A phenylalanine sits midway along a β-strand of the target, an RNase H type-1 domain-containing protein from Lactobacillaceae. Our starting design, an 89-residue minibinder, pairs its third strand with that strand and lays its second helix over the ring. The structures and binding effects that follow may be plausible, but all are computed and none is measured.

Target: MIRLYCDAARQQHSGVSTAGAIVIVNKQQQQFKTTLGPLPDNHAAEFTALLWILQQLSLQDAMLTIYVDSKIVADSLNKQYAKHYQAYVDDIWLILNQVKFVSIEWISEKENLGAHHLALQMLHQKNKS

Starting design: DELELEIGDDFDLELSKEGKKRLRKLLKKGFKKVLKKSKSKRADLKVRVGKKTEFSFFVKKDEENSEEDIDDMAEMIIERVARRLKRNQ

The two are predicted to dock like this:
């Protein structure tokens, strides 16, 4: 079973975005972070972050639980519909269709601090370079 | 294909040991039914608890769904239900 925590960070003025993720497999934790480039809003950043981390994982026939702290992202993925973000939803589901089981859960920011910290870490590194 | 599992207003299913055991049995029975009858490679599973709470899960049907896989899926659903009920307190 794979547990995935994902979050993004975005500078409002520039749109520069980063991602952080924590992946737990058999009680072993792996930490991921990356730059995402400029994105138009916080929701686009969160969707892009999730797509990015899913592309890093071997998900064929996996049992996967996804935790995000954006209700819009979680709801859109559970409905497989988003008025303004449908392309993200479709791209993510192309990956998710290969898993054996997936659960997508909205959690509080307090419950997602690890992924959030990784995203901020990456954003602060980008700003200092 | 879409399957609905309905778990009434039985709040014994909250974090109680007996409630979780009962939910596990219902989920395993429902999974076996879905995996036998579904025509598509993926099934959408909706679990309703009472009148206001609904959970969505997505299950890939294949010929290799073992009893252990069904047990694992049921446990993942139970964990999510328990988290939601705890949060609503």
């Amino acid at each position: 079973m794979i547990r995935l925590y994902c979050d993004a960070a975005r500078q409002q003025h520039s749109g520069v975005s980063t991602a952080g993720a924590i992946v737990i497999v058999n009680k072993q934790q792996q930490q991921f972070k990356t730059t995402l480039g400029p994105l138009p809003d916080n929701h686009a950043a969160e969707f892009t972050a999730l797509l990015w981390i899913l592309q890093q994982l071997s998900l064929q026939d996996a049992m996967l639980t996804i935790y995000v702290d954006s209700k819009i992202v979680a709801d859109s993925l559970n409905k497989q519909y988003a008025k303004h973000y449908q392309a993200y939803v479709d791209d993510i589901w192309l990956i998710l269709n290969q898993v054996k089981f997936v659960s997508i859960e909205w959690i509080s920011e307090k419950e997602n601090l690890g992924a959030h910290h990784l995203a901020l870490q990456m954003l602060h590194q980008k700003n200092k370079s | 294909d879409e399957l609905e599992l309905e778990i009434g207003d039985d709040f014994d299913l909250e974090l109680s040991k007996e409630g979780k055991k009962r939910l596990r049995k219902l989920l395993k029975k429902g999974f076996k039914k879905v995996l036998k009858k579904s025509k598509s490679k993926r099934a959408d599973l909706k679990v309703r608890v009472g009148k206001k709470t609904e959970f969505s899960f997505f299950v890939k049907k294949d010929e290799e769904n073992s009893e252990e896989d069904i047990d694992d899926m049921a446990e993942m659903i139970i964990e999510r239900v328990a988290r939601r009920l705890k949060r609503n307190q």

That phenylalanine is the target's Phe101, and the binder surrounds it with Phe57, Val59, Met73, Met76 and Ile77. Each mutant is made from the best design so far and compared with it, and every edit is in the binder.

We begin with Arg42→Phe and Val59→Ile. Arg42, on the second strand, hydrogen-bonds to the target's Gln80 and Asn97 and rests on Trp93, while Val59 lies against Phe101. In terms of predicted binding, the pair leaves the binder on par with the starting design, which we retain. Phe42 only grazes Asn97 and Ile59 stays on the ring, so the arginine's hydrogen bonds look dispensable, unless the isoleucine compensates.

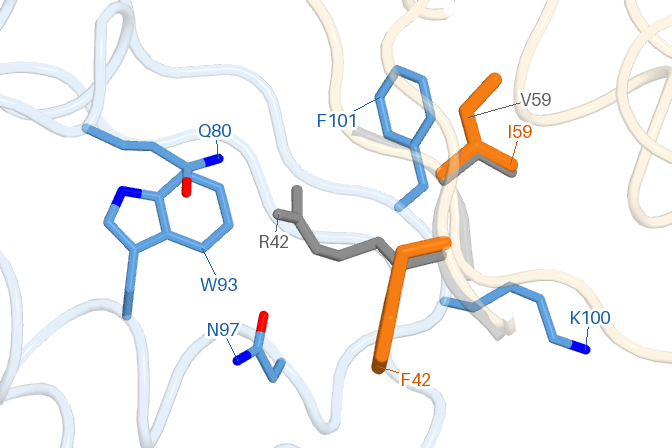
Arg42→Phe and Val59→Ile near the target's Gln80, Trp93, Asn97 and Phe101, with old side chains gray, new ones orange and target residues blue. Each close-up shows one of several predicted models, with close polar atoms joined by dashes; the text goes by what most predictions agree on, which may be fewer bonds.

Val59→Ile is next paired with Asp69→Tyr. Asp69, in the second helix, touches the target's Met63 and forms a salt bridge with Lys100. In the modelled complex the pair is affinity-neutral, and is not kept. Ile59 again meets Phe101, while Tyr69 lies along Lys100 and hydrogen-bonds to its backbone, perhaps a fair exchange for the salt bridge.

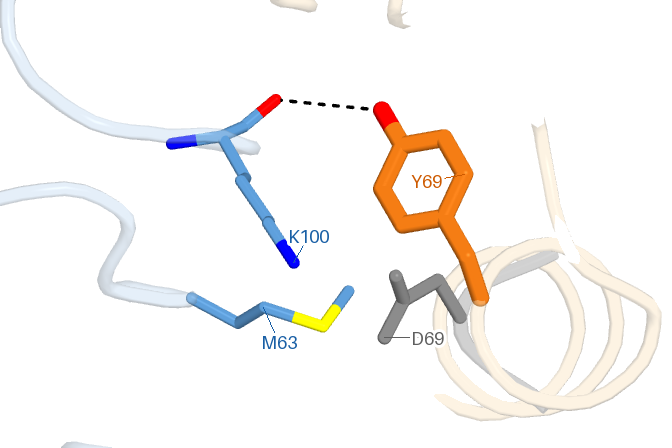
Asp69→Tyr beside the target's Met63 and Lys100.

Now take Lys60→His, Asp69→Met and Arg80→Tyr. Lys60 pairs its backbone with the target's Lys100 and its charge with Asp61; Asp69 also engages Lys100; and Arg80, in the second helix, hydrogen-bonds to Ser103 and the Ile104 backbone. Set against the starting design, the mutant's predicted binding is far inferior. No reliable bound arrangement emerges. Removing these charged anchors together may be too much, but we cannot apportion the blame.

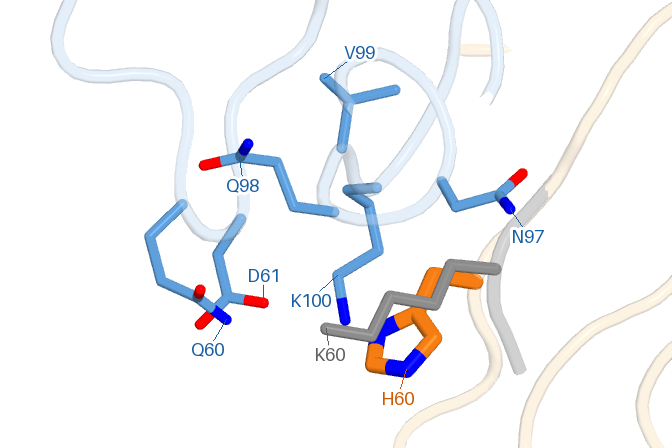
Lys60→His with the target's Asp61, Gln98, Val99 and Lys100.

Arg22→Lys alters a first-helix residue with no lasting target contact, and Asn65→Ile a loop residue that brushes the target's Lys100. These edits are expected to leave binding level with the starting design, so we move on without them. Lys22 stays clear of the target. Ile65 settles against Lys100, but the binder's Met73 loses its contact there, so packing may simply be redistributed.

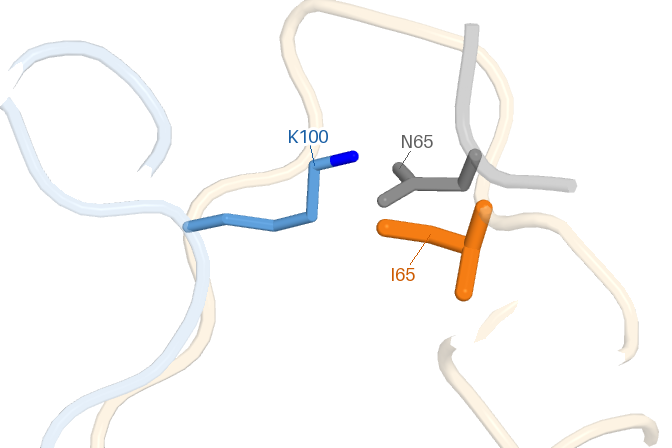
Asn65→Ile next to the target's Lys100.

Asn65→Glu comes with Phe31→Tyr, at a first-helix position that just reaches the target's Phe101. The pair is predicted to enhance affinity, and this becomes the best design so far. Tyr31 only skims Lys100, whereas Glu65 forms a salt bridge with it as the binder's Asp69 gives up its own. An acid in the loop may reach the lysine more comfortably, though neither edit is isolated.

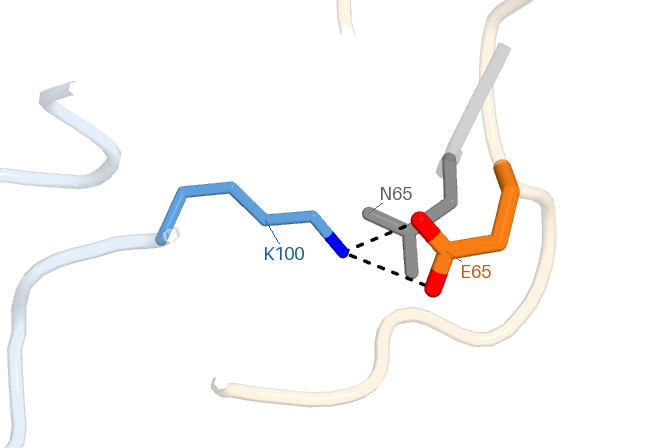
Asn65→Glu and the target's Lys100.

The next mutant carries Phe58→Tyr and Glu65→Asp, the latter shortening the acid that holds the target's Lys100. Phe58 nestles among the target's Asn78, Trp93 and Val102, pairing backbones with the valine. Against the best design so far, computed binding is inferior, and we drop both edits. Asp65 keeps the salt bridge, and Tyr58 hydrogen-bonds to Asn97 but leaves Asn78. The hydroxyl may cost more to bury than its bond repays, or the shorter acid may strain the loop.

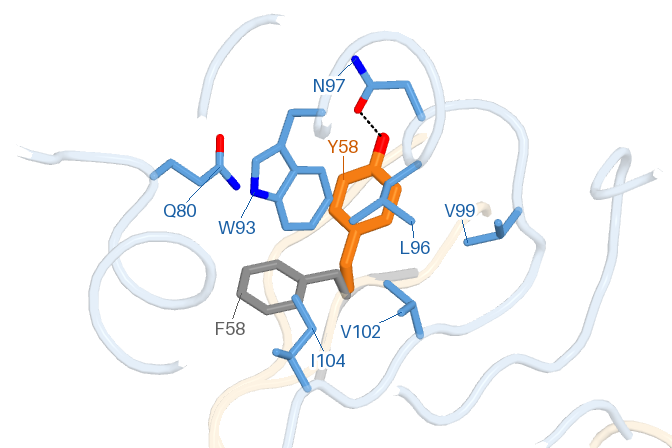
Phe58→Tyr among the target's Trp93, Asn97 and Val102.

Arg42→His and Phe58→Leu change both that ring and the arginine, which by now merely leans on the target's Asn97. Together they are predicted to make a far weaker binder, and are discarded. His42 hydrogen-bonds to the Asn97 backbone; Leu58 keeps Trp93, Val102 and the strand pairing but misses Asn78. I suspect leucine underfills a space suited to a flat ring, although the histidine may share responsibility.

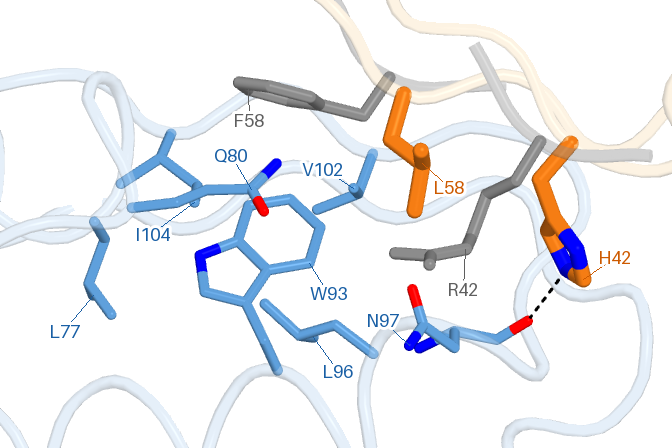
Phe58→Leu and Arg42→His near the target's Trp93, Asn97 and Val102.

In the second helix we have Asp69→Ala and Arg83→Tyr. Asp69 rests on the target's Met63 and Lys100, and Arg83 forms salt bridges with Glu105 and Glu111. The model makes this an affinity-reducing pair, so it goes no further. Ala69 hardly reaches Met63. Tyr83 lies on Ile107 and hydrogen-bonds to Glu111, but a neutral phenol is probably a poor substitute for a cation between acids.

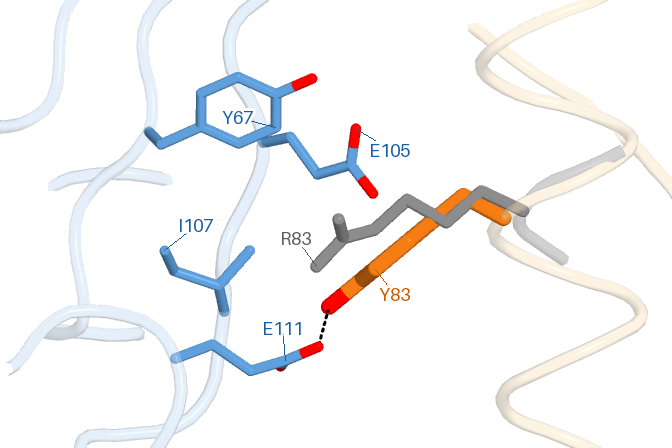
Arg83→Tyr with the target's Tyr67, Glu105, Ile107 and Glu111.

Lys61→Tyr and Asp62→Asn fall in the loop after the third strand. The binder's Lys61 grazes the target's Lys100, while Asp62 forms a salt bridge with that lysine but sits near the like charge of the target's Asp61. Predicted binding is inferior to the best design so far, which stands. Tyr61 finds no steady partner, Asn62 only brushes Lys100, and the binder's Lys60 loses a backbone hydrogen bond to it. Relief of repulsion apparently does not offset whatever else this pair disturbs.

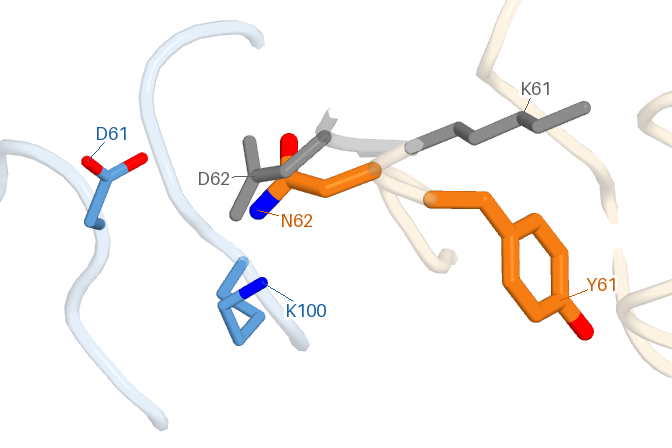
Asp62→Asn and Lys61→Tyr near the target's Asp61 and Lys100.

Arg42→Phe returns, now with Ala43→Ile. The arginine lies against the target's Asn97, and the alanine has no regular target contact. The pair is expected to make the binder superior, and both edits are carried forward. Phe42 rests on Asn97 and Ile43 stays off the target, while the binder's Arg80 and Arg87 gain hydrogen bonds to the backbones of Ile104 and Trp106. Those bonds also appear in mutants predicted to be weaker, so they explain little. Isoleucine favors β-strands and may steady the fold.

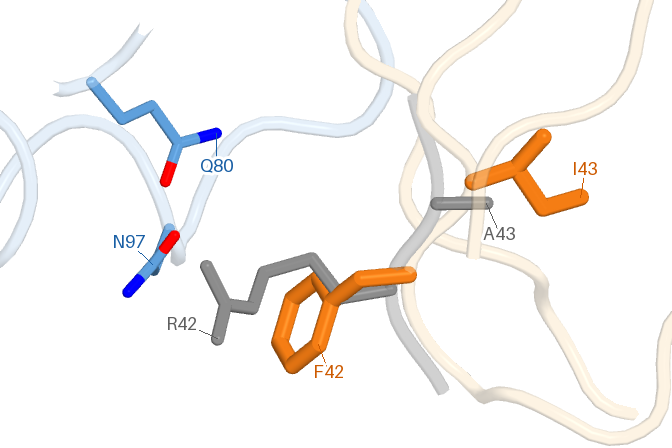
Arg42→Phe and Ala43→Ile with the target's Gln80 and Asn97.

Consider Phe57→His with Glu79→Asp. Phe57 covers the target's Phe101 and Ser103, and Glu79, in the second helix, forms a salt bridge with Arg3. The pair is computed to reduce affinity and is set aside. His57 keeps the same neighbors, but the binder's Val59 and Ile77 come off Phe101, and Asp79 no longer reaches Arg3. A polar ring in a greasy cluster and an overly short acid are both plausible causes.

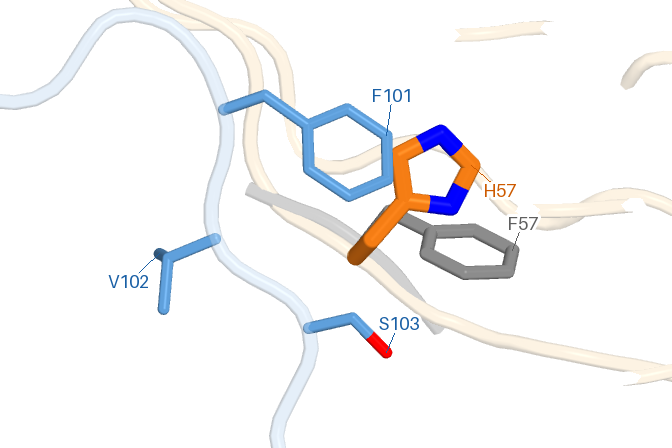
Phe57→His over the target's Phe101, Val102 and Ser103.

Asp62→Gln removes the loop acid lying against the target's Lys100, and Met73→Gln replaces a helix residue that sits on Phe101. Compared with the best design so far, modelled binding is far inferior, so neither survives. Gln62 scarcely meets the target, and the binder's Glu65 loses its salt bridge. Gln73 touches Met63 and Phe101, but presses an amide against nonpolar surface, which is probably costly.

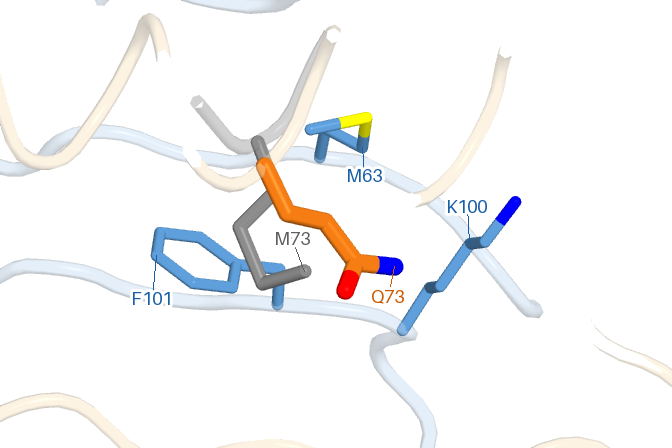
Met73→Gln beside the target's Met63, Lys100 and Phe101.

Glu65→Gln and Arg80→Asn each remove a charge. Glu65 pairs with the target's Lys100; Arg80 hydrogen-bonds to Ser103 and the Ile104 backbone and lies along Glu105. These edits are predicted to make the binder much inferior, and we leave them behind. Gln65 loses touch with the target, and Asn80 bonds to the target's Thr65 instead. Asparagine seems too short to reach the strand as arginine does, though the lost salt bridge may contribute.

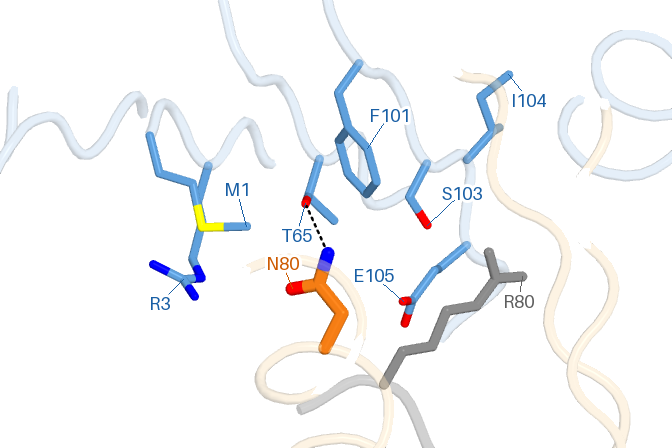
Arg80→Asn with the target's Thr65, Ser103, Ile104 and Glu105.

Next are Phe58→Lys and Glu79→Trp. The ring currently contacts the target's Trp93, Asn97 and Val102, and the acid holds Arg3. In the predicted complex the pair sharply reduces affinity, and is rejected. Lys58 preserves the backbone pairing but puts a charge by Trp93 and Val102, while Trp79 trades the salt bridge for contact with Tyr67. Either could hurt, though every replacement of Phe58 has now accompanied a predicted loss.

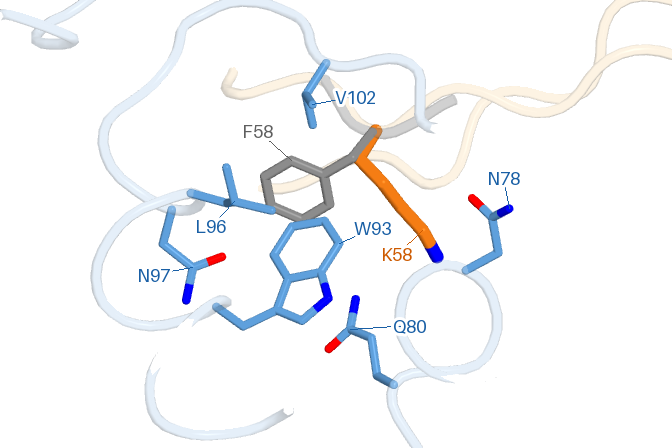
Phe58→Lys among the target's Asn78, Trp93, Asn97 and Val102.

Phe57→Val and Val59→Ile reshape the strand residues lying on the target's Phe101, the former also touching Ser103. Set against the best design so far, computed binding is superior, and this mutant takes its place. Both new side chains keep those partners, and the binder's Phe58 shifts from Asn97 back to Asn78. Valine, unlike histidine, is nonpolar and β-branched, so it may suit both cluster and strand. Ile59 brought no net gain in earlier pairings, but could matter beside a smaller neighbor.

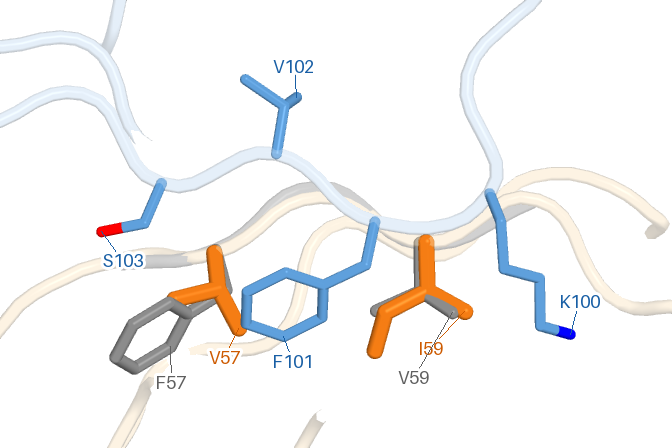
Phe57→Val and Val59→Ile around the target's Phe101 and Ser103.

Then come Glu18→Lys, Ser56→Thr and Asp62→Ser. Glu18, in the first helix, is off the interface; Ser56 skims the target's Asn78; and Asp62 still engages Lys100 close to the target's Asp61. The trio is predicted to improve binding, and is adopted. Lys18 stays away, Thr56 barely meets Asn78, and Ser62 only grazes Lys100, whose salt bridge passes from the binder's Glu65 to Asp69. The binder's Arg87 gains one with Glu111. Less repulsion may help, but asparagine and glutamine also removed that charge in mutants computed to be weaker, so serine's small size or the companion edits may matter more.

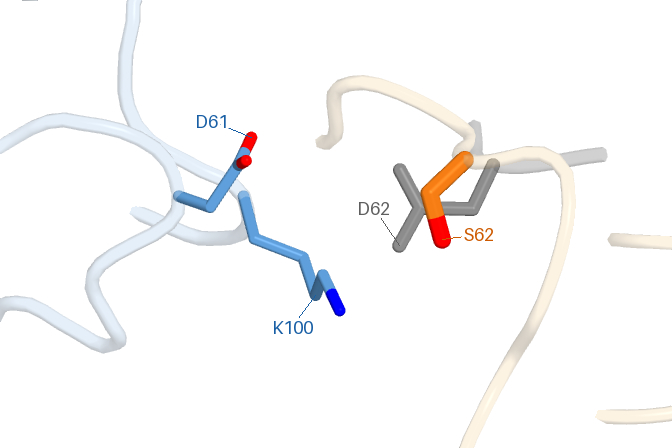
Asp62→Ser near the target's Asp61 and Lys100.

Asp10→Glu, in a loop, and Phe55→Leu, on the third strand, change residues with no persistent target contact. The pair is predicted to reduce affinity greatly, and is not kept. Neither new side chain engages the target, yet the binder's Phe42 leaves Asn97, Val57 leaves Ser103, and Arg80 loses its bond to Ile104. Direct contacts cannot explain this; perhaps Phe55 supports the fold that presents those residues.

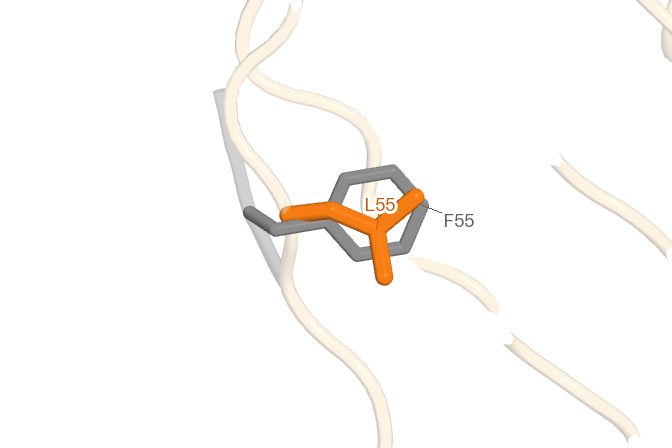
Phe55→Leu, with no target residue close enough to be drawn.

The best design overall therefore carries Glu18→Lys, Phe31→Tyr, Arg42→Phe, Ala43→Ile, Ser56→Thr, Phe57→Val, Val59→Ile, Asp62→Ser and Asn65→Glu. It is predicted to bind far better than the starting design, through a confidently modelled interface.

Final design: DELELEIGDDFDLELSKKGKKRLRKLLKKGYKKVLKKSKSKFIDLKVRVGKKTEFTVFIKKSEEESEEDIDDMAEMIIERVARRLKRNQ

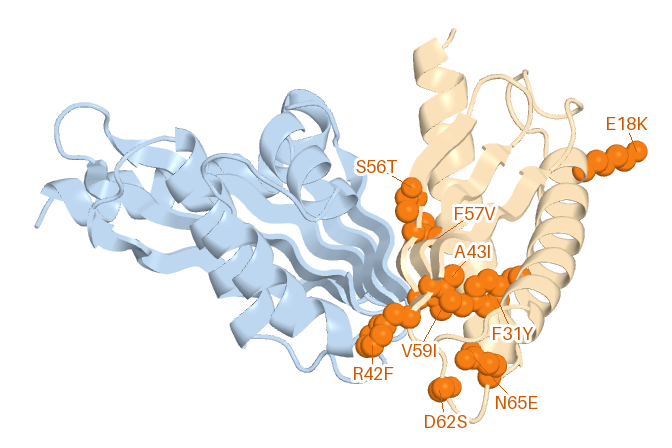
The whole final complex, with the target pale blue, the binder pale orange and side chains that differ from the start as orange spheres.

What the predictions favor is a binder strand paired through positions 58 and 60 with the backbones of the target's Val102 and Lys100. Position 58 does best as phenylalanine against the target's Asn78, Trp93 and Val102, and Lys60 supplies a positive charge for the target's Asp61. The target's Phe101 wants nonpolar cover from Val57, Met73, Met76 and Ile77, with a branched hydrophobic residue nearby at 59.

Around that core, the models favor long, complementary charges on the binder: Glu79 for the target's Arg3, Arg80 along Ser103 to Glu105, Arg83 between Glu105 and Glu111, and Arg87 by Trp106 and Glu111. The target's Lys100 suits a nearby acid, at binder position 65 or 69, and the best design has a small neutral residue at 62.

Since the edits came in groups, the warnings are inferences. The predictions argue against replacing the binder's Phe58, putting polar side chains on the target's Phe101, shortening or neutralizing the charges at binder positions 79, 80 and 83, and assuming that a residue such as the binder's Phe55 is free to change because it does not touch the target.